Interviewer: A glutamate sits among the greasy helical side chains of this site, on a GSKIP domain-containing protein from Mucorales.

The target is: MRKKASLTEELDAITRDYDYGIVPCSATVFVLDEINHLGRLDLTLLEGVMIIVEVNREGYKVTSCSALHNSILAMETSRNISFSLNVVYDSMETLLMSVSPLYCERLERFLLERIFNDPTLSASSSSPASTSDSIPPQQPHPQHNTTA

The starting minibinder, of 94 residues, is: SLKAMEIRMAFIRILREAAEILDDFSKFSSHGVPSGPGERERLKKKLKNRIADLKDTIDELLKILDDNNPEYKEILKEMKEILKKWLKKLEEAQ

Computed backbone of the complex, before any changes:
Amino acid sequence: MRKKASLTEELDAITRDYDYGIVPCSATVFVLDEINHLGRLDLTLLEGVMIIVEVNREGYKVTSCSALHNSILAMETSRNISFSLNVVYDSMETLLMSVSPLYCERLERFLLERIFNDPTLSASSSSPASTSDSIPPQQPHPQHNTTA
Amino acid sequence: SLKAMEIRMAFIRILREAAEILDDFSKFSSHGVPSGPGERERLKKKLKNRIADLKDTIDELLKILDDNNPEYKEILKEMKEILKKWLKKLEEAQ
Repeated sequence: MRKKASLTEELDAITRDYDYGIVPCSATVFVLDEINHLGRLDLTLLEGVMIIVEVNREGYKVTSCSALHNSILAMETSRNISFSLNVVYDSMETLLMSVSPLYCERLERFLLERIFNDPTLSASSSSPASTSDSIPPQQPHPQHNTTA
Repeated sequence: SLKAMEIRMAFIRILREAAEILDDFSKFSSHGVPSGPGERERLKKKLKNRIADLKDTIDELLKILDDNNPEYKEILKEMKEILKKWLKKLEEAQ
């Protein structure tokens, strides 16, 4: 097996893997057709816009969007998405980056913190003489004190 | 605008690649590195090449950025300095 996930596994992963950057627990699969490799799910962007995503053999696309409230952010985001309905993306990440500035913000912040604050380069434990003599990473607990 | 989004996506791709290099560098520096006789040197060469390619990608984005992206420009310049430190540390590692 080439380790390719089934459509069911792919959709299930989508509902988990992007939760940090959308309204939590909002991703819900409502169409699953393994024979035609066709899936549909809805999710709510942090901007307050609900979108329907279709997954098929060509990739990932937004087929519908709806602002859930009147805020300027939700209305502008929904408007911008309406200009790119049915554009096919190579990945769910690329789709979310294209439609959700707040998803991009969450991703940028996480990556910048990782790159600029990772102890591997500044105080790496594999530096000579520095294995466990440093204070454990800021804690709630030493035993799993590496935080992100 | 479409150009602004394309710039943001390119910026995030640069960050993603840097984070992946960092993850692989952490594996190289600590434990879990494959034990084959030439495998450590192969991984070292792979990381060197990825760092060089990322520096080139950063330079290409810097050419495209205008005065409307001063924060991205500053971050990318700082990233180039960090990549020099990563390369130096990789060359010192055995």

How do they meet?

Designer: The binder's first and third helices lie against that glutamate, the target's Glu108, and its hydrophobic neighbours. Every structure and outcome here is a model's prediction, unverified by measurement. Mutations are always in the binder, and the residues they touch are the target's.

Interviewer: Take aspartate in place of Phe11, leucine in place of Ala18 and methionine in place of Leu22. The originals touch, respectively, Glu108, Ile115, and the patch of Arg114, Asp118 and Leu121. Does this strengthen binding?

Designer: No, predicted binding is far weaker, and no reliable pose emerges. Aspartate might repel Glu108, or leucine crowd Ile115, but the effects can't be separated.

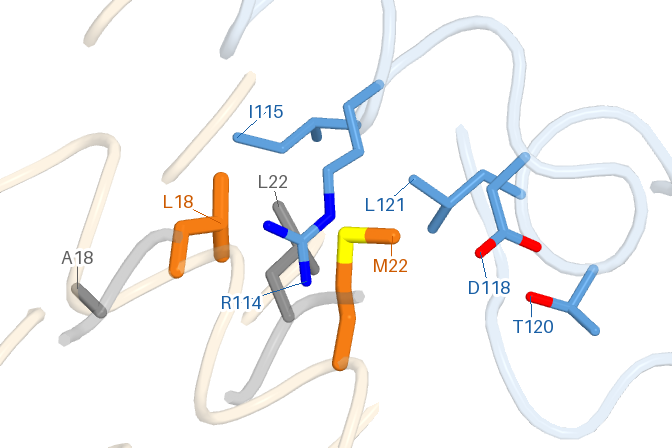
Methionine in place of Leu22 and leucine in place of Ala18, near Arg114, Ile115 and Leu121, with old side chains gray, new ones orange and target residues blue. Dashes in these pictures mark polar contacts in a single prediction; some don't hold up in repeat predictions, and the text doesn't count them.

Interviewer: Next come valine in place of Met5, tyrosine in place of Ile12 and asparagine in place of Leu22. Met5 touches Ser98, and Ile12 nestles among Met97, Cys104, Leu107 and Glu108. Which binds more tightly, this mutant or the start?

Designer: The start, by a wide predicted margin. The pose shifts, valine loses Ser98, tyrosine loses Cys104, and asparagine leaves Leu121 while hydrogen-bonding to Arg114's backbone. Tyrosine may be too bulky, though it isn't tested alone.

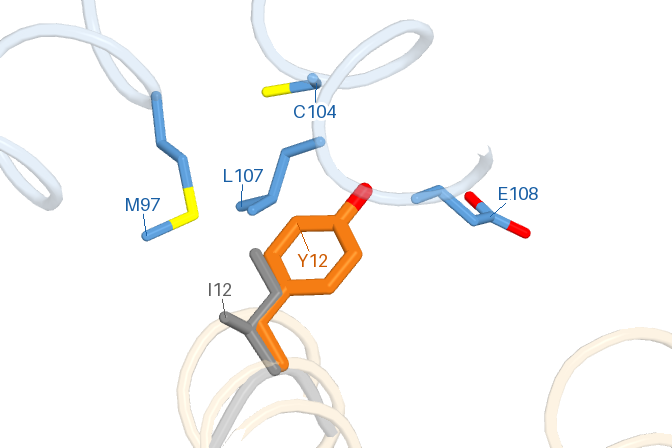
Tyrosine in place of Ile12, with the old binder overlaid on the new pose, near Met97, Cys104, Leu107 and Glu108.

Interviewer: Consider lysine in place of Arg8, glutamate in place of Ile75 and phenylalanine in place of Glu78. Arg8 touches Cys104 and forms a salt bridge with Glu108, Ile75 touches Leu112, and Glu78 touches Phe116. Which way does affinity move?

Designer: Downward, in the prediction. Phenylalanine keeps Phe116, but the salt bridge goes, as does binder Tyr72's hydrogen bond to Glu108. The new glutamate trades hydrophobic packing for a position near Glu108, where repulsion plausibly contributes.

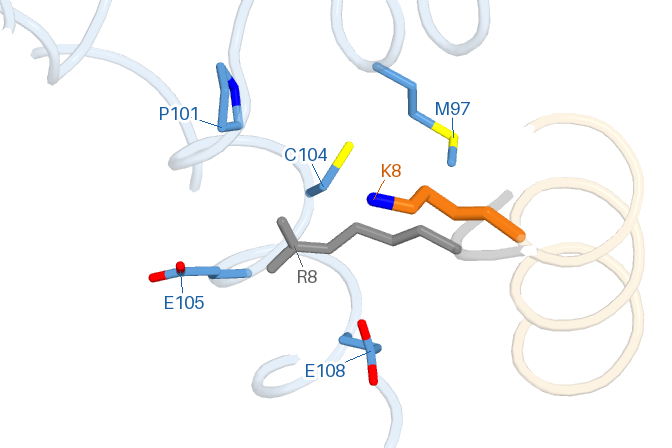
Lysine in place of Arg8, near Cys104 and Glu108.

Interviewer: Now arginine in place of Met5, leucine in place of Ile12 and valine in place of Ala19, which only grazes Leu111, Arg114 and Ile115. Keep or toss?

Designer: Keep; predicted binding improves, making this the best design so far. Arginine hydrogen-bonds to Ser98's backbone, leucine retains isoleucine's partners, and valine rests against the residues alanine grazed. Fuller packing and the new bond may both help, but no mutation earns individual credit.

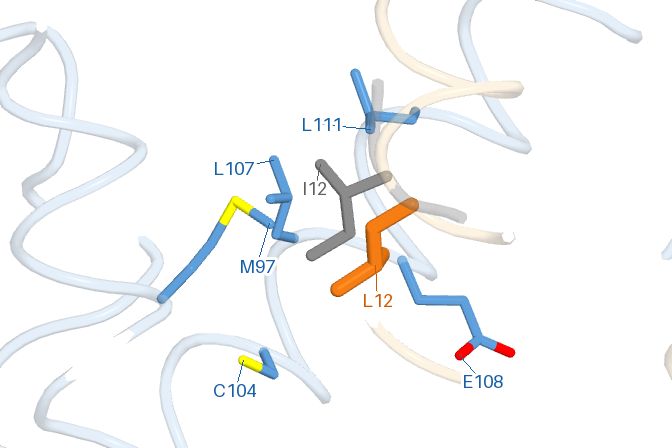
Leucine in place of Ile12, near Met97, Cys104, Leu107 and Glu108.

Interviewer: Does isoleucine in place of Glu78, which lies against Phe116, loosen that design's hold?

Designer: No, the modelled hold is about the same, so glutamate stays. Isoleucine also touches Phe116, while binder Met79 loses it. A greasier side chain here apparently brings no net gain.

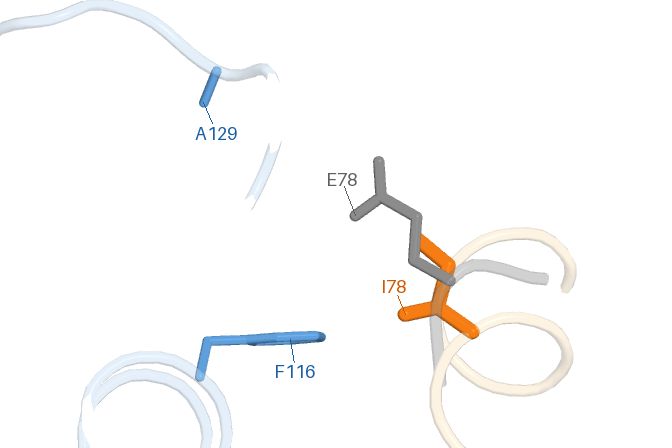
Isoleucine in place of Glu78, near Phe116.

Interviewer: Does alanine in place of Ile82, another neighbour of Phe116, strengthen binding?

Designer: No, predicted binding hardly changes, and isoleucine stays. Alanine makes no lasting contact, and binder Arg5 loses its bond to Ser98, suggesting neither interaction is essential.

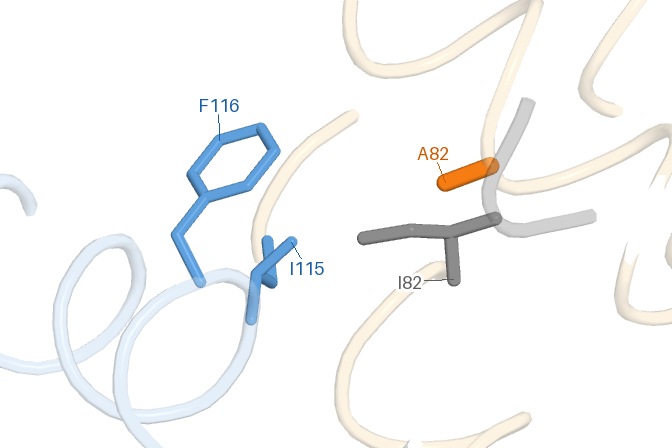
Alanine in place of Ile82, near Ile115 and Phe116.

Interviewer: Try asparagine in place of Arg16, glycine in place of Val19 and aspartate in place of Glu78. Arg16 pairs with Glu93 and leans on Leu111, Val19 covers Leu111, Arg114 and Ile115, and Glu78 meets Phe116. Does this or the best design so far bind more tightly?

Designer: The best design so far is predicted to. Aspartate keeps Phe116, but asparagine and glycine scarcely reach the target. The lost salt bridge and packing are likely costs, and glycine may also destabilize the helix.

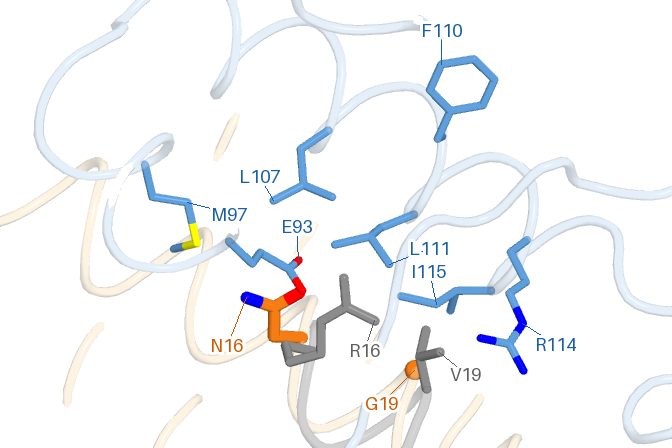
Asparagine in place of Arg16 and glycine in place of Val19, near Glu93, Leu111, Arg114 and Ile115.

Interviewer: Where does affinity go with isoleucine in place of Met9, which rests on Met97?

Designer: Upward, by prediction, and this becomes the best design so far. Isoleucine touches the same Met97, and binder Glu71 now lies near Glu108, so the contacts don't explain the gain. Perhaps a stiffer side chain loses less freedom on binding.

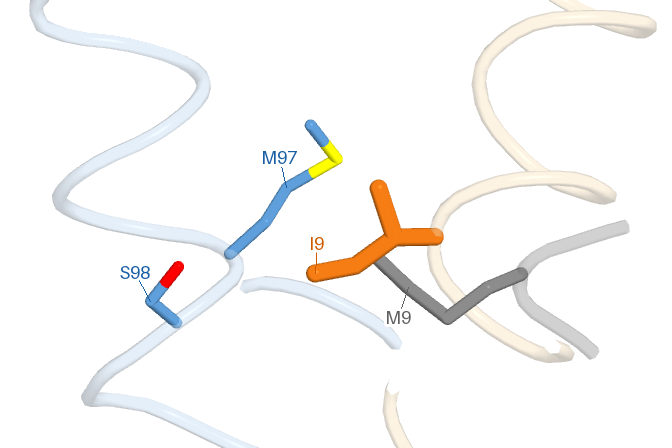
Isoleucine in place of Met9, near Met97 and Ser98.

Interviewer: Proline in place of Leu22, which touches Arg114, Asp118 and Leu121: keep or toss?

Designer: Toss; predicted binding worsens. Proline makes no lasting contact, the pose shifts, and binder Asp23 loses its salt bridge to Arg114. Lacking a backbone amide hydrogen, proline probably distorts the helix besides removing leucine's packing.

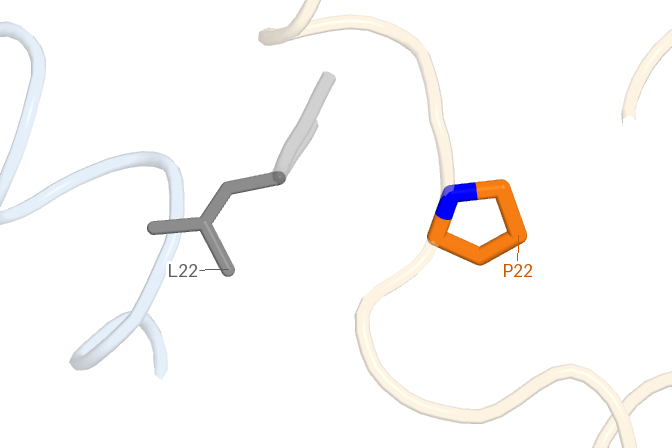
Proline in place of Leu22, with the old binder overlaid on the new pose and no target residue near enough to draw.

Interviewer: Take valine in place of Ile7, histidine in place of Arg8 and lysine in place of Ser26. Ile7 has no regular partner, Arg8 now touches just Cys104, and Ser26 brushes Thr120. Is the hold reduced?

Designer: No, the computed hold is similar, so none is adopted. Histidine hydrogen-bonds to Glu108. Lysine pairs with Asp118 but approaches the positive Arg114, and binder Arg13 loses its hydrogen bond to Thr94. Gains and losses may cancel.

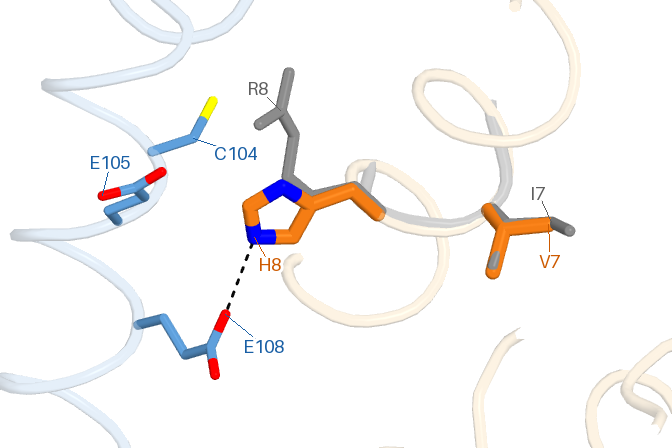
Histidine in place of Arg8 and valine in place of Ile7, with the old binder overlaid on the new pose, near Cys104 and Glu108.

Interviewer: Does histidine in place of Arg8, beside Cys104, strengthen binding on its own?

Designer: No, predicted binding stays about level, and arginine remains. In a shifted pose, histidine touches Cys104 and Glu105 and bonds to Glu108, while the Thr94 bond again disappears. This looks like an even exchange.

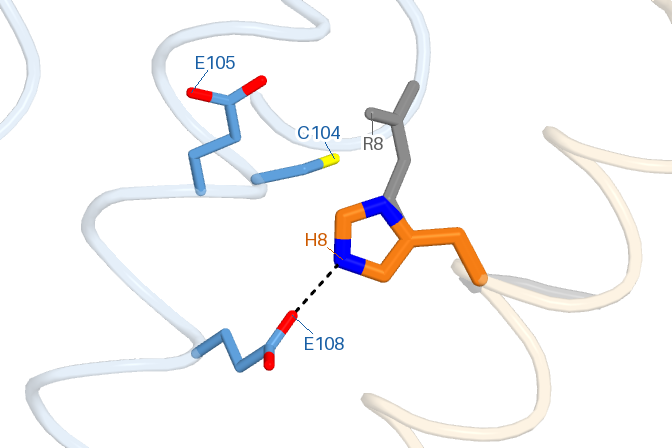
Histidine in place of Arg8, with the old binder overlaid on the new pose, near Cys104, Glu105 and Glu108.

Interviewer: Consider phenylalanine in place of both Leu15 and Leu22, with glycine in place of Ala93. Leu15 sits among Glu108, Leu111, Leu112 and Ile115, Leu22 reaches from Arg114 to Leu121, and Ala93 has no regular partner. Which binds more tightly, this or the best design so far?

Designer: The prediction favors the best design so far. The pose moves, and although Phe22 keeps leucine's partners, Phe15 gives up Glu108 and Ile115 and gains Phe116. That ring may fit poorly in leucine's space.

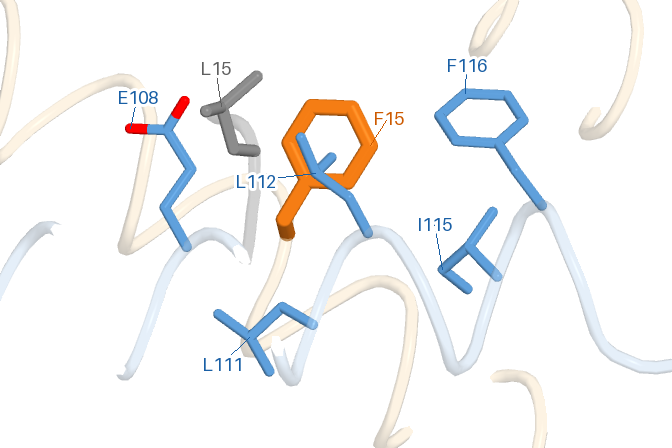
Phenylalanine in place of Leu15, near Glu108, Leu111, Leu112, Ile115 and Phe116.

Interviewer: Now phenylalanine in place of Arg13, valine in place of Leu22 and histidine in place of Trp86. Arg13 bonds to Thr94, and the other two both touch Leu121. Which way does affinity shift?

Designer: It is expected to drop. The pose shifts, phenylalanine finds no steady partner, and valine and histidine keep Leu121, though valine loses Arg114 and Asp118. Its shorter reach may contribute.

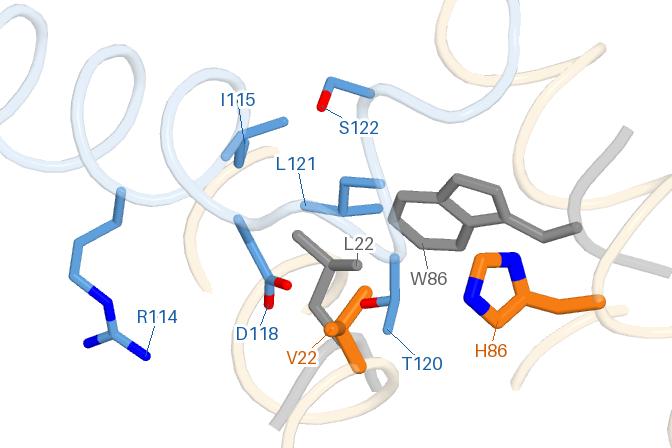
Valine in place of Leu22 and histidine in place of Trp86, near Arg114, Asp118 and Leu121.

Interviewer: Keep or toss tryptophan in place of Arg8, valine in place of Phe25 and lysine in place of Tyr72? The originals touch Cys104, Leu121 and, faintly, Glu108, respectively.

Designer: Either; predicted binding is comparable, so the best design so far stands. Tryptophan spreads over Pro101, Cys104 and Glu105 and bonds to Glu108, perhaps offsetting valine's near loss of Leu121. Lysine makes no lasting contact.

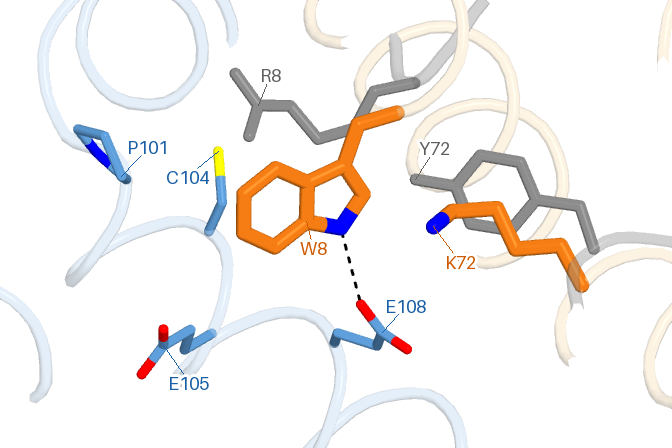
Tryptophan in place of Arg8 and lysine in place of Tyr72, near Pro101, Cys104, Glu105 and Glu108.

Interviewer: Take lysine in place of Arg8, valine in place of Ile82 and glutamate in place of Gln94. Arg8 touches Cys104, Ile82 touches Phe116, and Gln94 has no regular partner. Does the hold loosen?

Designer: Yes, the modelled hold is reduced. The pose shifts, yet lysine and valine keep the same partners and glutamate has none, so the contacts leave the drop unexplained.

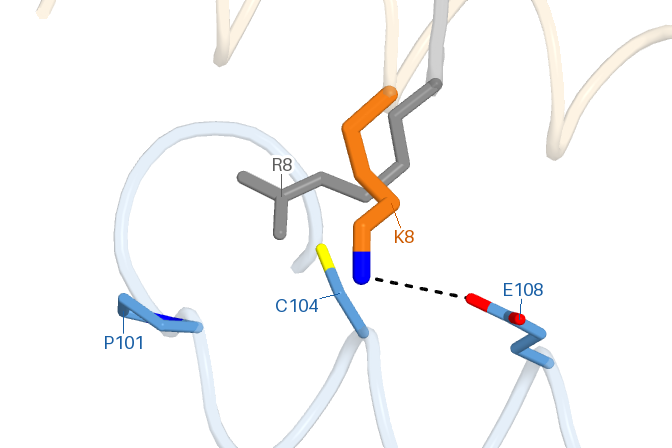
Lysine in place of Arg8, near Pro101, Cys104 and Glu108.

Interviewer: Which design comes out best overall?

Designer: The one with arginine in place of Met5, isoleucine in place of Met9, leucine in place of Ile12 and valine in place of Ala19. It is predicted to bind far better than the start, with a confidently modelled interface.

Its sequence is: SLKAREIRIAFLRILREAVEILDDFSKFSSHGVPSGPGERERLKKKLKNRIADLKDTIDELLKILDDNNPEYKEILKEMKEILKKWLKKLEEAQ

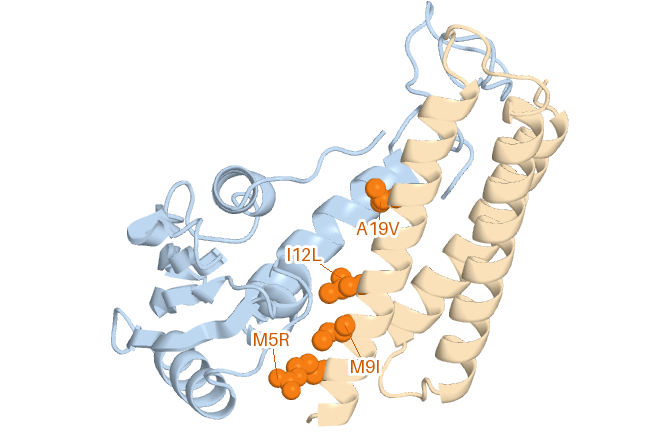
The final complex, with the target pale blue, the binder pale orange and side chains that differ from the start as orange spheres.

Interviewer: What does this target want from a binder?

Designer: The predictions favor aliphatic side chains along the first helix: Ile9 on the target's Met97, Leu12 by Cys104 and Leu107, Leu15 and Val19 over Leu111 and Ile115, and Leu22 reaching Leu121. Around them, binder Arg16 and Asp23 pair with the target's Glu93 and Arg114. The third helix covers Leu112 and Phe116, with some latitude at binder positions 78 and 82, while position 8 accepts histidine as well as arginine.

They disfavor proline at 22. With less certainty, since these mutations come in groups, they also argue against other replacements for Leu22, aromatic rings at 12 or 15, lysine at 8, shrinking 16 and 19, and acids at 11 or 75, close to the target's Glu108.